Computed effects of minibinder edits against a Faithunavirus helix-turn-helix protein

The target is a helix-turn-helix DNA binding domain protein from an unclassified Faithunavirus; the sequence shown may be one domain of it.

Target sequence: MDEATLGRVTAEWNELVGRIGRLIAFRRSERFADLSDTAQHDLAVQLVFMQGYRDVLGKRIERATGVWPRL

Starting minibinder: LLKQYRKYKRLYFTAKALILYLGGSEDEQKNLVKKLNNFIKAFKKAKKDVEDGKSEKVIKKRLEKTEKAMVDAAGSENEPSSVKSILAEFKPD

The predicted pose of the binder on its target:
Amino acid sequence: MDEATLGRVTAEWNELVGRIGRLIAFRRSERFADLSDTAQHDLAVQLVFMQGYRDVLGKRIERATGVWPRL
Amino acid sequence: LLKQYRKYKRLYFTAKALILYLGGSEDEQKNLVKKLNNFIKAFKKAKKDVEDGKSEKVIKKRLEKTEKAMVDAAGSENEPSSVKSILAEFKPD
Repeated sequence: MDEATLGRVTAEWNELVGRIGRLIAFRRSERFADLSDTAQHDLAVQLVFMQGYRDVLGKRIERATGVWPRL
Repeated sequence: LLKQYRKYKRLYFTAKALILYLGGSEDEQKNLVKKLNNFIKAFKKAKKDVEDGKSEKVIKKRLEKTEKAMVDAAGSENEPSSVKSILAEFKPD
């Protein structure tokens, strides 16, 4: 992987980590608890796949750098 | 009581989502999928008791069983870091 691609993947990983954290916090709020069953389920599915996506990006970075991100 | 019910409801949907995510990894994650299904079944019974207007005593006993199933699923060893991150929420308060 070239340096420019590594830079883009690393930026995407960082942004995704932030979005995951905000969604986790929102899911623990009273506003979330008042959402419909469908909305609660959709956000759970969204969260699981976002974490899977982050994991794949992290593995690509680790292969390129020898370290898992956020060392 | 309401805080625990809301927590298990959130985790119930998380468990369903995780099973969906694991669908292509049957051999590697078979034990985890079984434990998540046990937790899903336990929460479904608690949800039915709430909808049926059962007493707080009945619901409390049901939620204790739901927590036990949650903790059992959290004790599963898993390889992907995304699964570990998700299961970290299945710990008792």

All structures and binding effects reported here are computed predictions, and none has been measured.

The first mutant, K9D/F13I/Y21K, changes three helix 1 residues of the starting design, which is the current lead. Lys9 forms a salt bridge with target Asp37, Phe13 lies against Asp37, Gln40 and His41, and Tyr21 covers Val48, Phe49 and Gly52. Together the edits are predicted to weaken binding, and the starting design remains the lead. The mutant has no reliable modelled placement, so its new contacts cannot be read. K9D would put a negative charge near Asp37, a likely handicap, but the three effects cannot be separated.

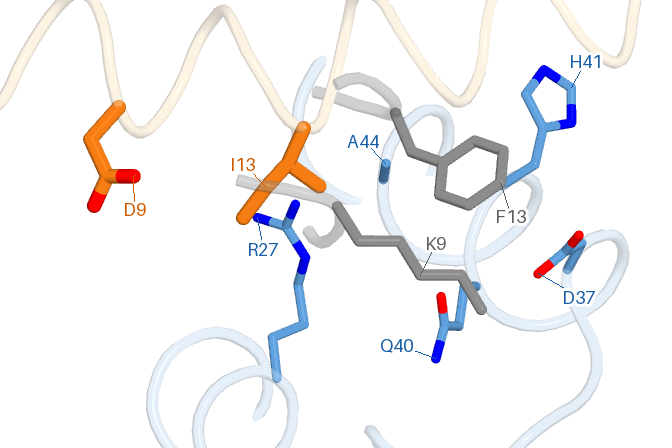
Close-up of K9D and F13I, with the old side chains gray, the new ones orange, and target residues Arg27, Asp37, Gln40, His41 and Ala44 blue. In every panel, a dashed line is a polar contact in that particular model; the text follows the consensus of the predictions, so the two can differ.

The next mutant is K16Y/L18I/E89K. In helix 1, Lys16 lightly touches target His41 and Leu18 lightly touches Val48; in helix 4, Glu89 forms a salt bridge with Arg27. The combination is computed to be unfavorable, and the lead is unchanged. Again the model settles on no dependable pose. E89K replaces an attraction to Arg27 with like charge, a plausible contributor, though the other two edits may matter as well.

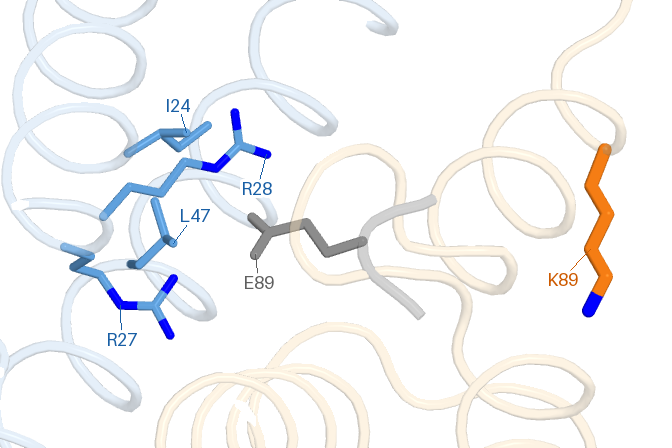
Close-up of E89K, laid onto the earlier design's pose, with target residues Ile24, Arg27, Arg28 and Leu47.

Q29H/K60E/S85A edits helices 2, 3 and 4. Gln29 and Lys60 have no steady contact with the target, while Ser85 sits at the edge of Gln51 and Arg54. This mutant is predicted to strengthen binding by a large margin and becomes the current lead, so all three edits carry forward. His29 and Glu60 still make no steady target contact, and Ala85 keeps the same light touch. Nearby, the binder's Ile86 now also rests on Gln51. Losing a polar hydroxyl at position 85 may suit this packing, but no single edit can be given the credit.

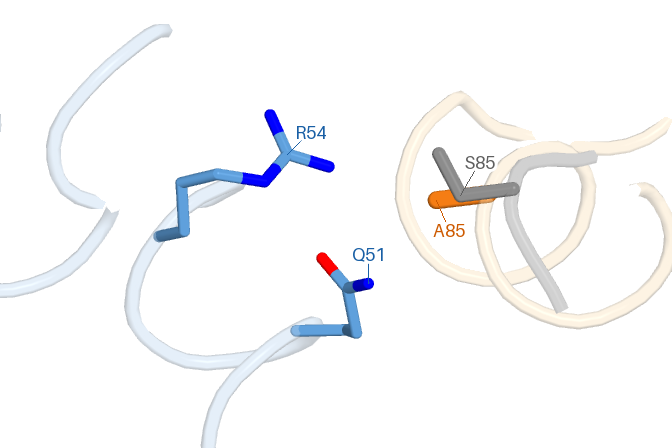
Close-up of S85A with target residues Gln51 and Arg54.

E89D shortens the acidic side chain in helix 4 that pairs with target Arg27. The edit, tested alone, is predicted to weaken binding, and Glu89 stays in the lead. Asp89 is still paired with an arginine, but now with Arg28 rather than Arg27. Charge alone therefore seems insufficient here; the shorter side chain probably serves this site less well.

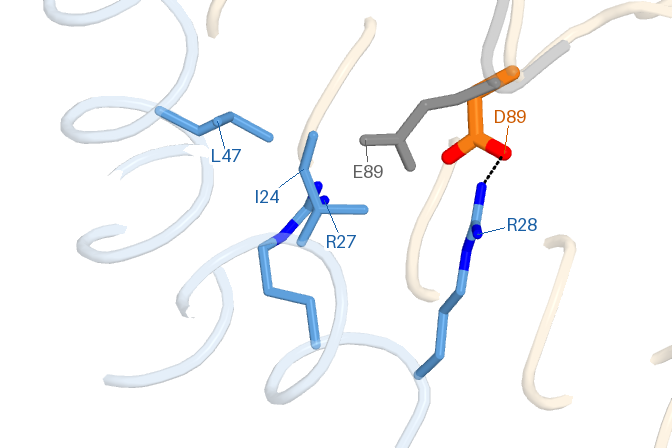
Close-up of E89D with target residues Ile24, Arg27, Arg28 and Leu47.

K47F replaces a helix 2 lysine that, in the current lead, only grazes target Asp37. This single edit is computed to be unfavorable and is not kept. Phe47 has no steady target contact. The likely reason is the loss of a positive charge near an acidic residue, with no new packing in exchange.

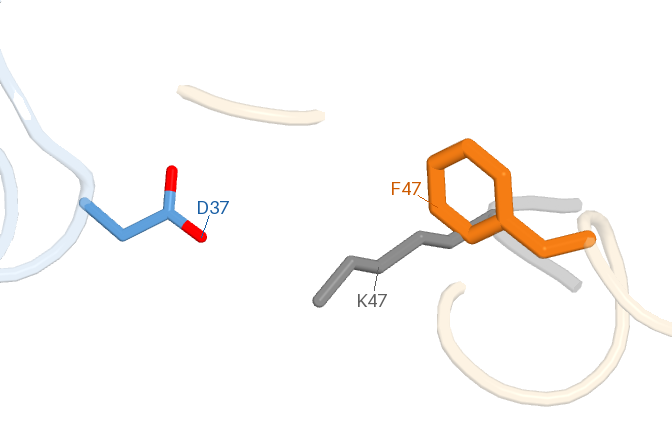
Close-up of K47F with target residue Asp37.

V58K places a charged side chain in helix 3, where Val58 has no steady target contact. Binding is predicted to weaken, so the valine remains. Lys58 does not reach the target either. Elsewhere, the backbone of the binder's Arg10 gains a hydrogen bond to Arg27, and its side chain settles against Arg28, away from the like charge of Arg27. These shifts look helpful if anything, so the contacts do not explain the result.

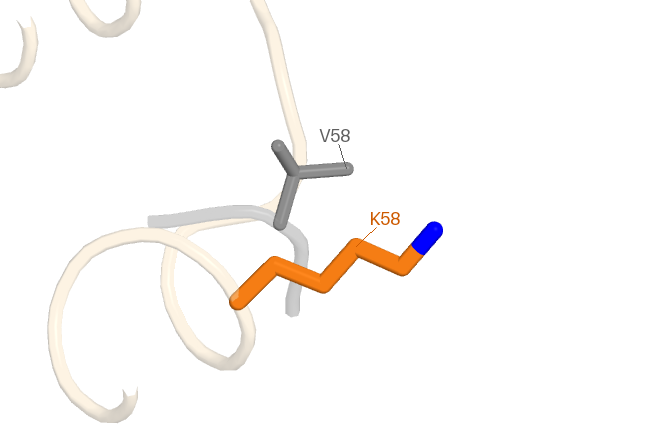
Close-up of V58K, with the old binder laid onto the new pose and no target residue close enough to be drawn.

R6K/T14I/I86V alters two residues in helix 1 and one in helix 4. Arg6 rests on target Ala33 and pairs with Asp34, Thr14 hydrogen-bonds to Arg27, and Ile86 packs against Val48 and Gln51. The mutant is predicted to weaken binding severely, and none of its edits is retained. There is no trustworthy pose from which to read new contacts. T14I removes the hydroxyl available to Arg27, which may contribute, but the separate effects remain unknown.

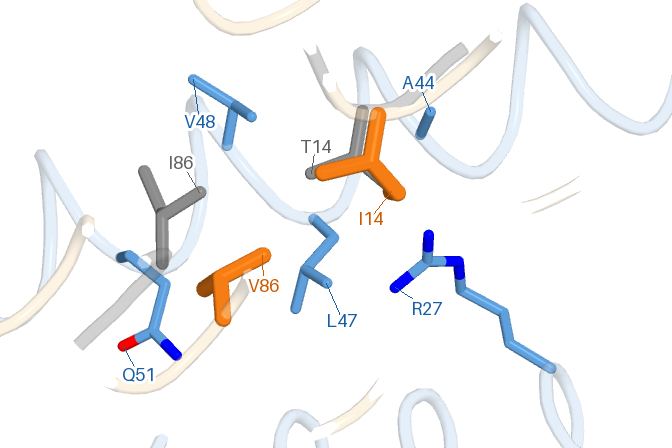
Close-up of T14I and I86V, laid onto the earlier design's pose, with target residues Arg27, Ala44, Leu47, Val48 and Gln51.

R6K/S82I/K91G returns to Arg6, with its contacts to Ala33 and Asp34, and adds Ser82, which lies against Asp55 from helix 4, and Lys91, a loop residue without steady contact. The set is computed to be unfavorable, leaving the lead as it was. Lys6 keeps Ala33 but pairs with Glu30 instead of Asp34; Ile82 still lies against Asp55, and Gly91 just brushes Arg28. Arg10 gives up its packing on Phe32, and Ser81 loses its hydrogen bond to Asp55. An oily isoleucine beside acidic Asp55 is a poor chemical match, though the three edits cannot be ranked.

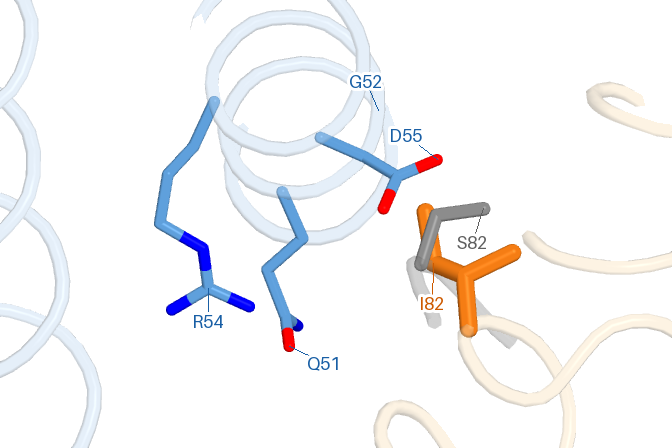
Close-up of S82I with target residues Gln51, Gly52, Arg54 and Asp55.

A85V enlarges the small helix 4 side chain that lightly touches target Gln51 and Arg54. On its own, this edit is predicted to weaken binding, and Ala85 stays. Val85 has the same light contacts, so the added bulk gains nothing visible; mild crowding is a possible cause.

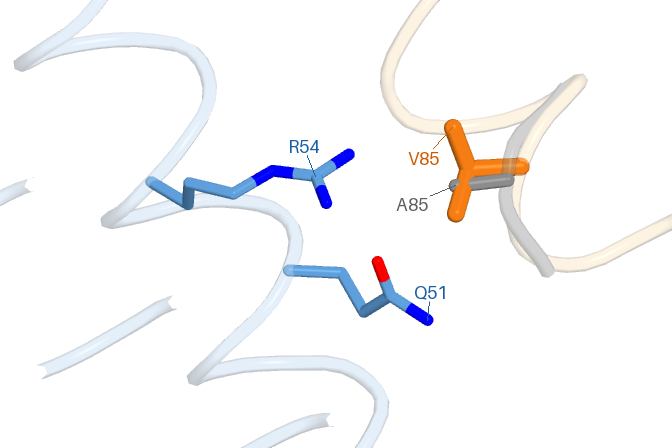
Close-up of A85V with target residues Gln51 and Arg54.

I86K puts a positive charge where Ile86 packs against target Val48 and Gln51. The edit is computed to be strongly unfavorable and is dropped. Lys86 keeps both contacts and even adds a salt bridge with Asp55, while Ser81 loses its hydrogen bond to that same aspartate. The new charge pair evidently does not compensate in the prediction, probably because a charged group suits the surface at Val48 poorly.

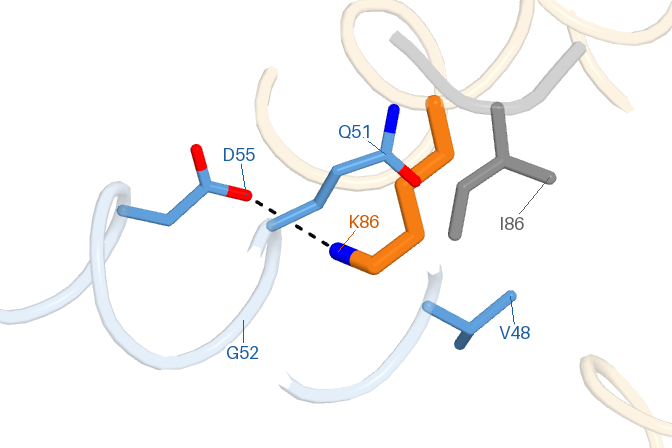
Close-up of I86K with target residues Val48, Gln51, Gly52 and Asp55.

I86N tests an uncharged polar side chain at the same helix 4 position, against the same Val48 and Gln51. This mutant, too, is predicted to weaken binding, and the isoleucine is kept. Asn86 holds on to Val48 but not Gln51. Ser82 also leaves Asp55, and Glu89 loses its salt bridge with Arg27. A smaller, polar group is likely a weaker partner for Val48.

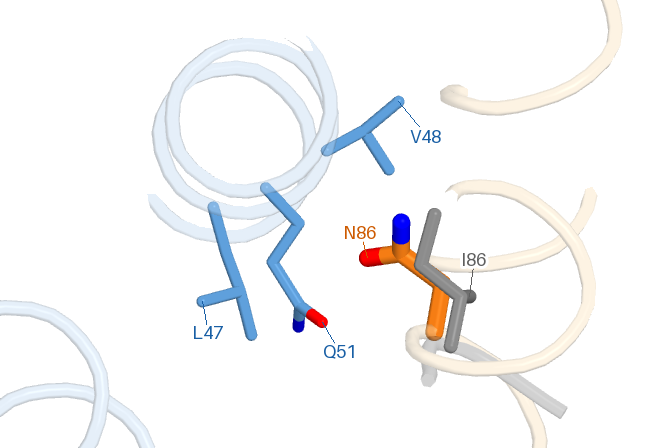
Close-up of I86N with target residues Leu47, Val48 and Gln51.

R10Q/K47H/S81Y spans helices 1, 2 and 4. Arg10 packs on target Arg27 and Phe32 despite the like charges of Arg27 and Arg28; Lys47 grazes Asp37; Ser81 hydrogen-bonds to Asp55 and rests on Trp68. Together these edits are predicted to weaken binding greatly, and the lead stands. The model offers no dependable pose. Removing Arg10's charge should ease repulsion, yet any such relief does not rescue the combination, and the cause cannot be pinned to one position.

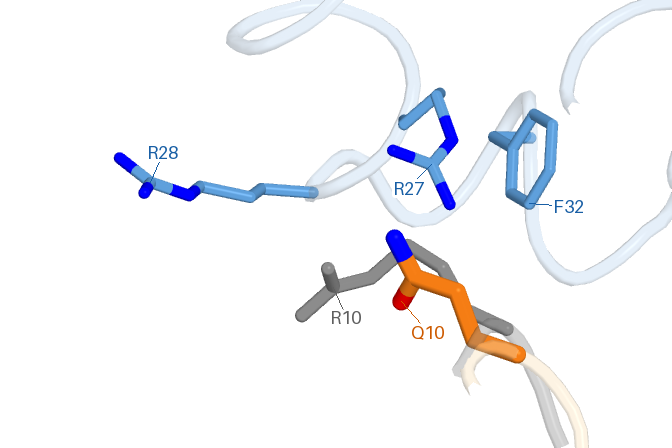
Close-up of R10Q with target residues Arg27, Arg28 and Phe32.

L18F/S81A/I86Q changes Leu18, which lightly touches target Val48, along with Ser81, bound to Asp55 and resting on Trp68, and Ile86, packed on Val48 and Gln51. The mutant is computed to be highly unfavorable and is set aside. Phe18 now packs firmly on Val48, and Gln86 contacts Leu47, Val48 and Gln51, with a hydrogen bond to Gln51. Ala81, however, has no steady contact. Loss of the serine's hydrogen bond is a reasonable suspect, but the edits are not isolated.

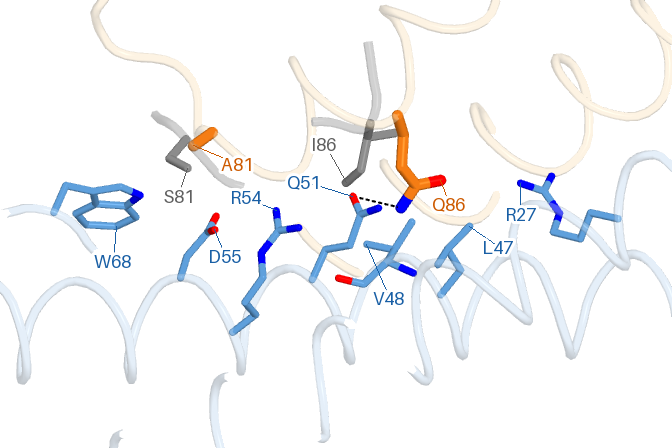
Close-up of S81A and I86Q with target residues Arg27, Leu47, Val48, Gln51, Arg54, Asp55 and Trp68.

A73V enlarges a helix 3 side chain that has no steady contact with the target. The edit is predicted to strengthen binding and joins Q29H, K60E and S85A in the new current lead. Val73 does not touch the target either, so the interface contacts leave the gain unexplained; an effect within the binder itself is possible.

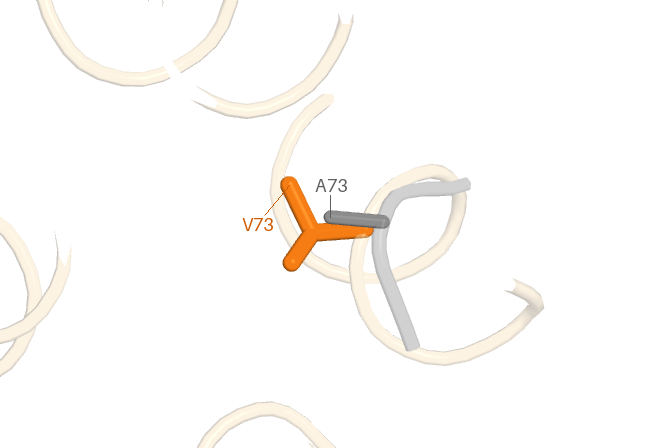
Close-up of A73V, with no target residue close enough to be drawn.

S82A removes the hydroxyl from a helix 4 residue lying against target Asp55. Computed binding is essentially unchanged, and the lead keeps its serine. Ala82 maintains the contact with Asp55, which suggests that the hydroxyl contributes little here.

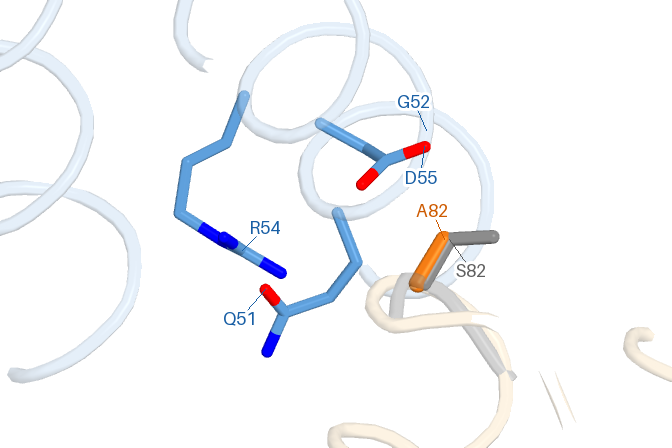
Close-up of S82A with target residues Gln51, Gly52, Arg54 and Asp55.

S81G strips the side chain from the neighboring helix 4 residue, which hydrogen-bonds to target Asp55. Binding is predicted to weaken sharply, and Ser81 stays. Gly81 only skims Asp55. Nearby, Ala85 loses its packing on Gln51, and Ile86 loses Leu47 and Gln51. The missing hydroxyl probably matters, and glycine's flexibility may also disturb the helix.

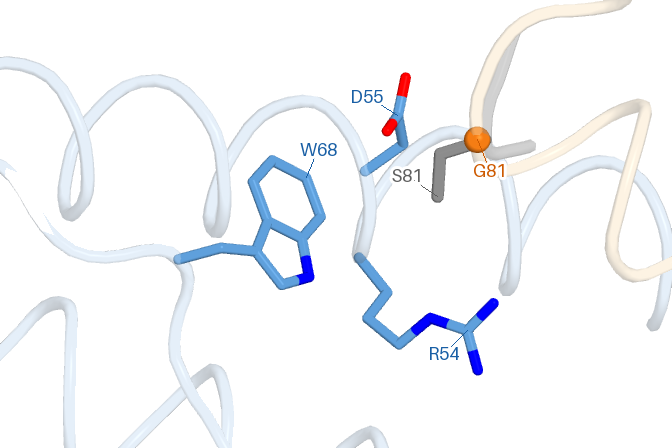
Close-up of S81G with target residues Arg54, Asp55 and Trp68.

The overall best design is therefore the starting sequence with Q29H/K60E/A73V/S85A, computed to be far more favorable than the start.

Final sequence: LLKQYRKYKRLYFTAKALILYLGGSEDEHKNLVKKLNNFIKAFKKAKKDVEDGKSEKVIEKRLEKTEKAMVDVAGSENEPSSVKAILAEFKPD

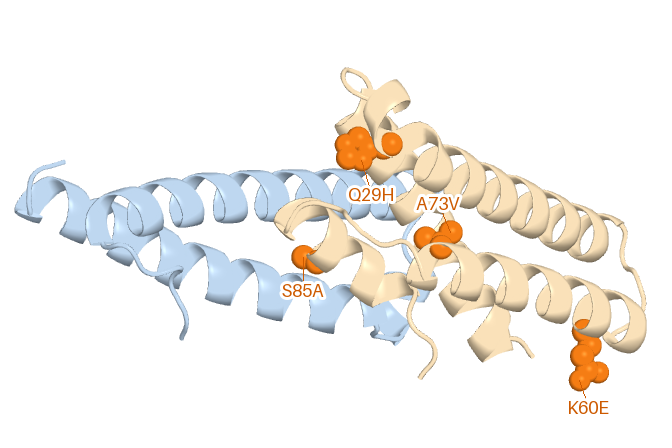
The whole final complex, with the target pale blue, the binder pale orange, and the side chains that differ from the start shown as orange spheres.

For this target, the predictions favor a binder that lays helices 1 and 4 across the target's helices. The clearest lessons come from helix 4. Position 86 needs an oily side chain against Leu47, Val48 and Gln51: Ile86 outperforms lysine and asparagine in single edits, and the mutants carrying valine or glutamine there also fare worse, though with other changes present. Position 81 wants serine, whose hydrogen bond to Asp55 is lost with glycine. Position 82 accepts serine or alanine equally. Position 85 favors alanine over the larger valine. Position 89 wants glutamate facing Arg27 and Arg28; aspartate is computed to be less favorable, and lysine appears only in a poorer combination.

In helix 1, the final model relies on Lys9 beside Asp37, Thr14 hydrogen-bonded to Arg27, and Phe13, Ala17, Leu20 and Tyr21 as a packing surface running from Asp37 to Gly52. Arg6 rests on Ala33, and Arg10 packs on Phe32 while also hydrogen-bonding to the backbone of Arg27. Edits at positions 6, 9, 10, 13, 14 and 21 appear only in unfavorable combinations, so keeping these residues is prudent rather than proven. Ala17 and Leu20 are never varied.

In helix 2, a lysine at position 47, near Asp37, is favored over phenylalanine. Away from the interface, Val73 is favored over alanine and Val58 over lysine, for reasons the contacts do not show. What to avoid, on these predictions, is charge or polarity at position 86, loss of the serine side chain at position 81, and extra bulk at position 85.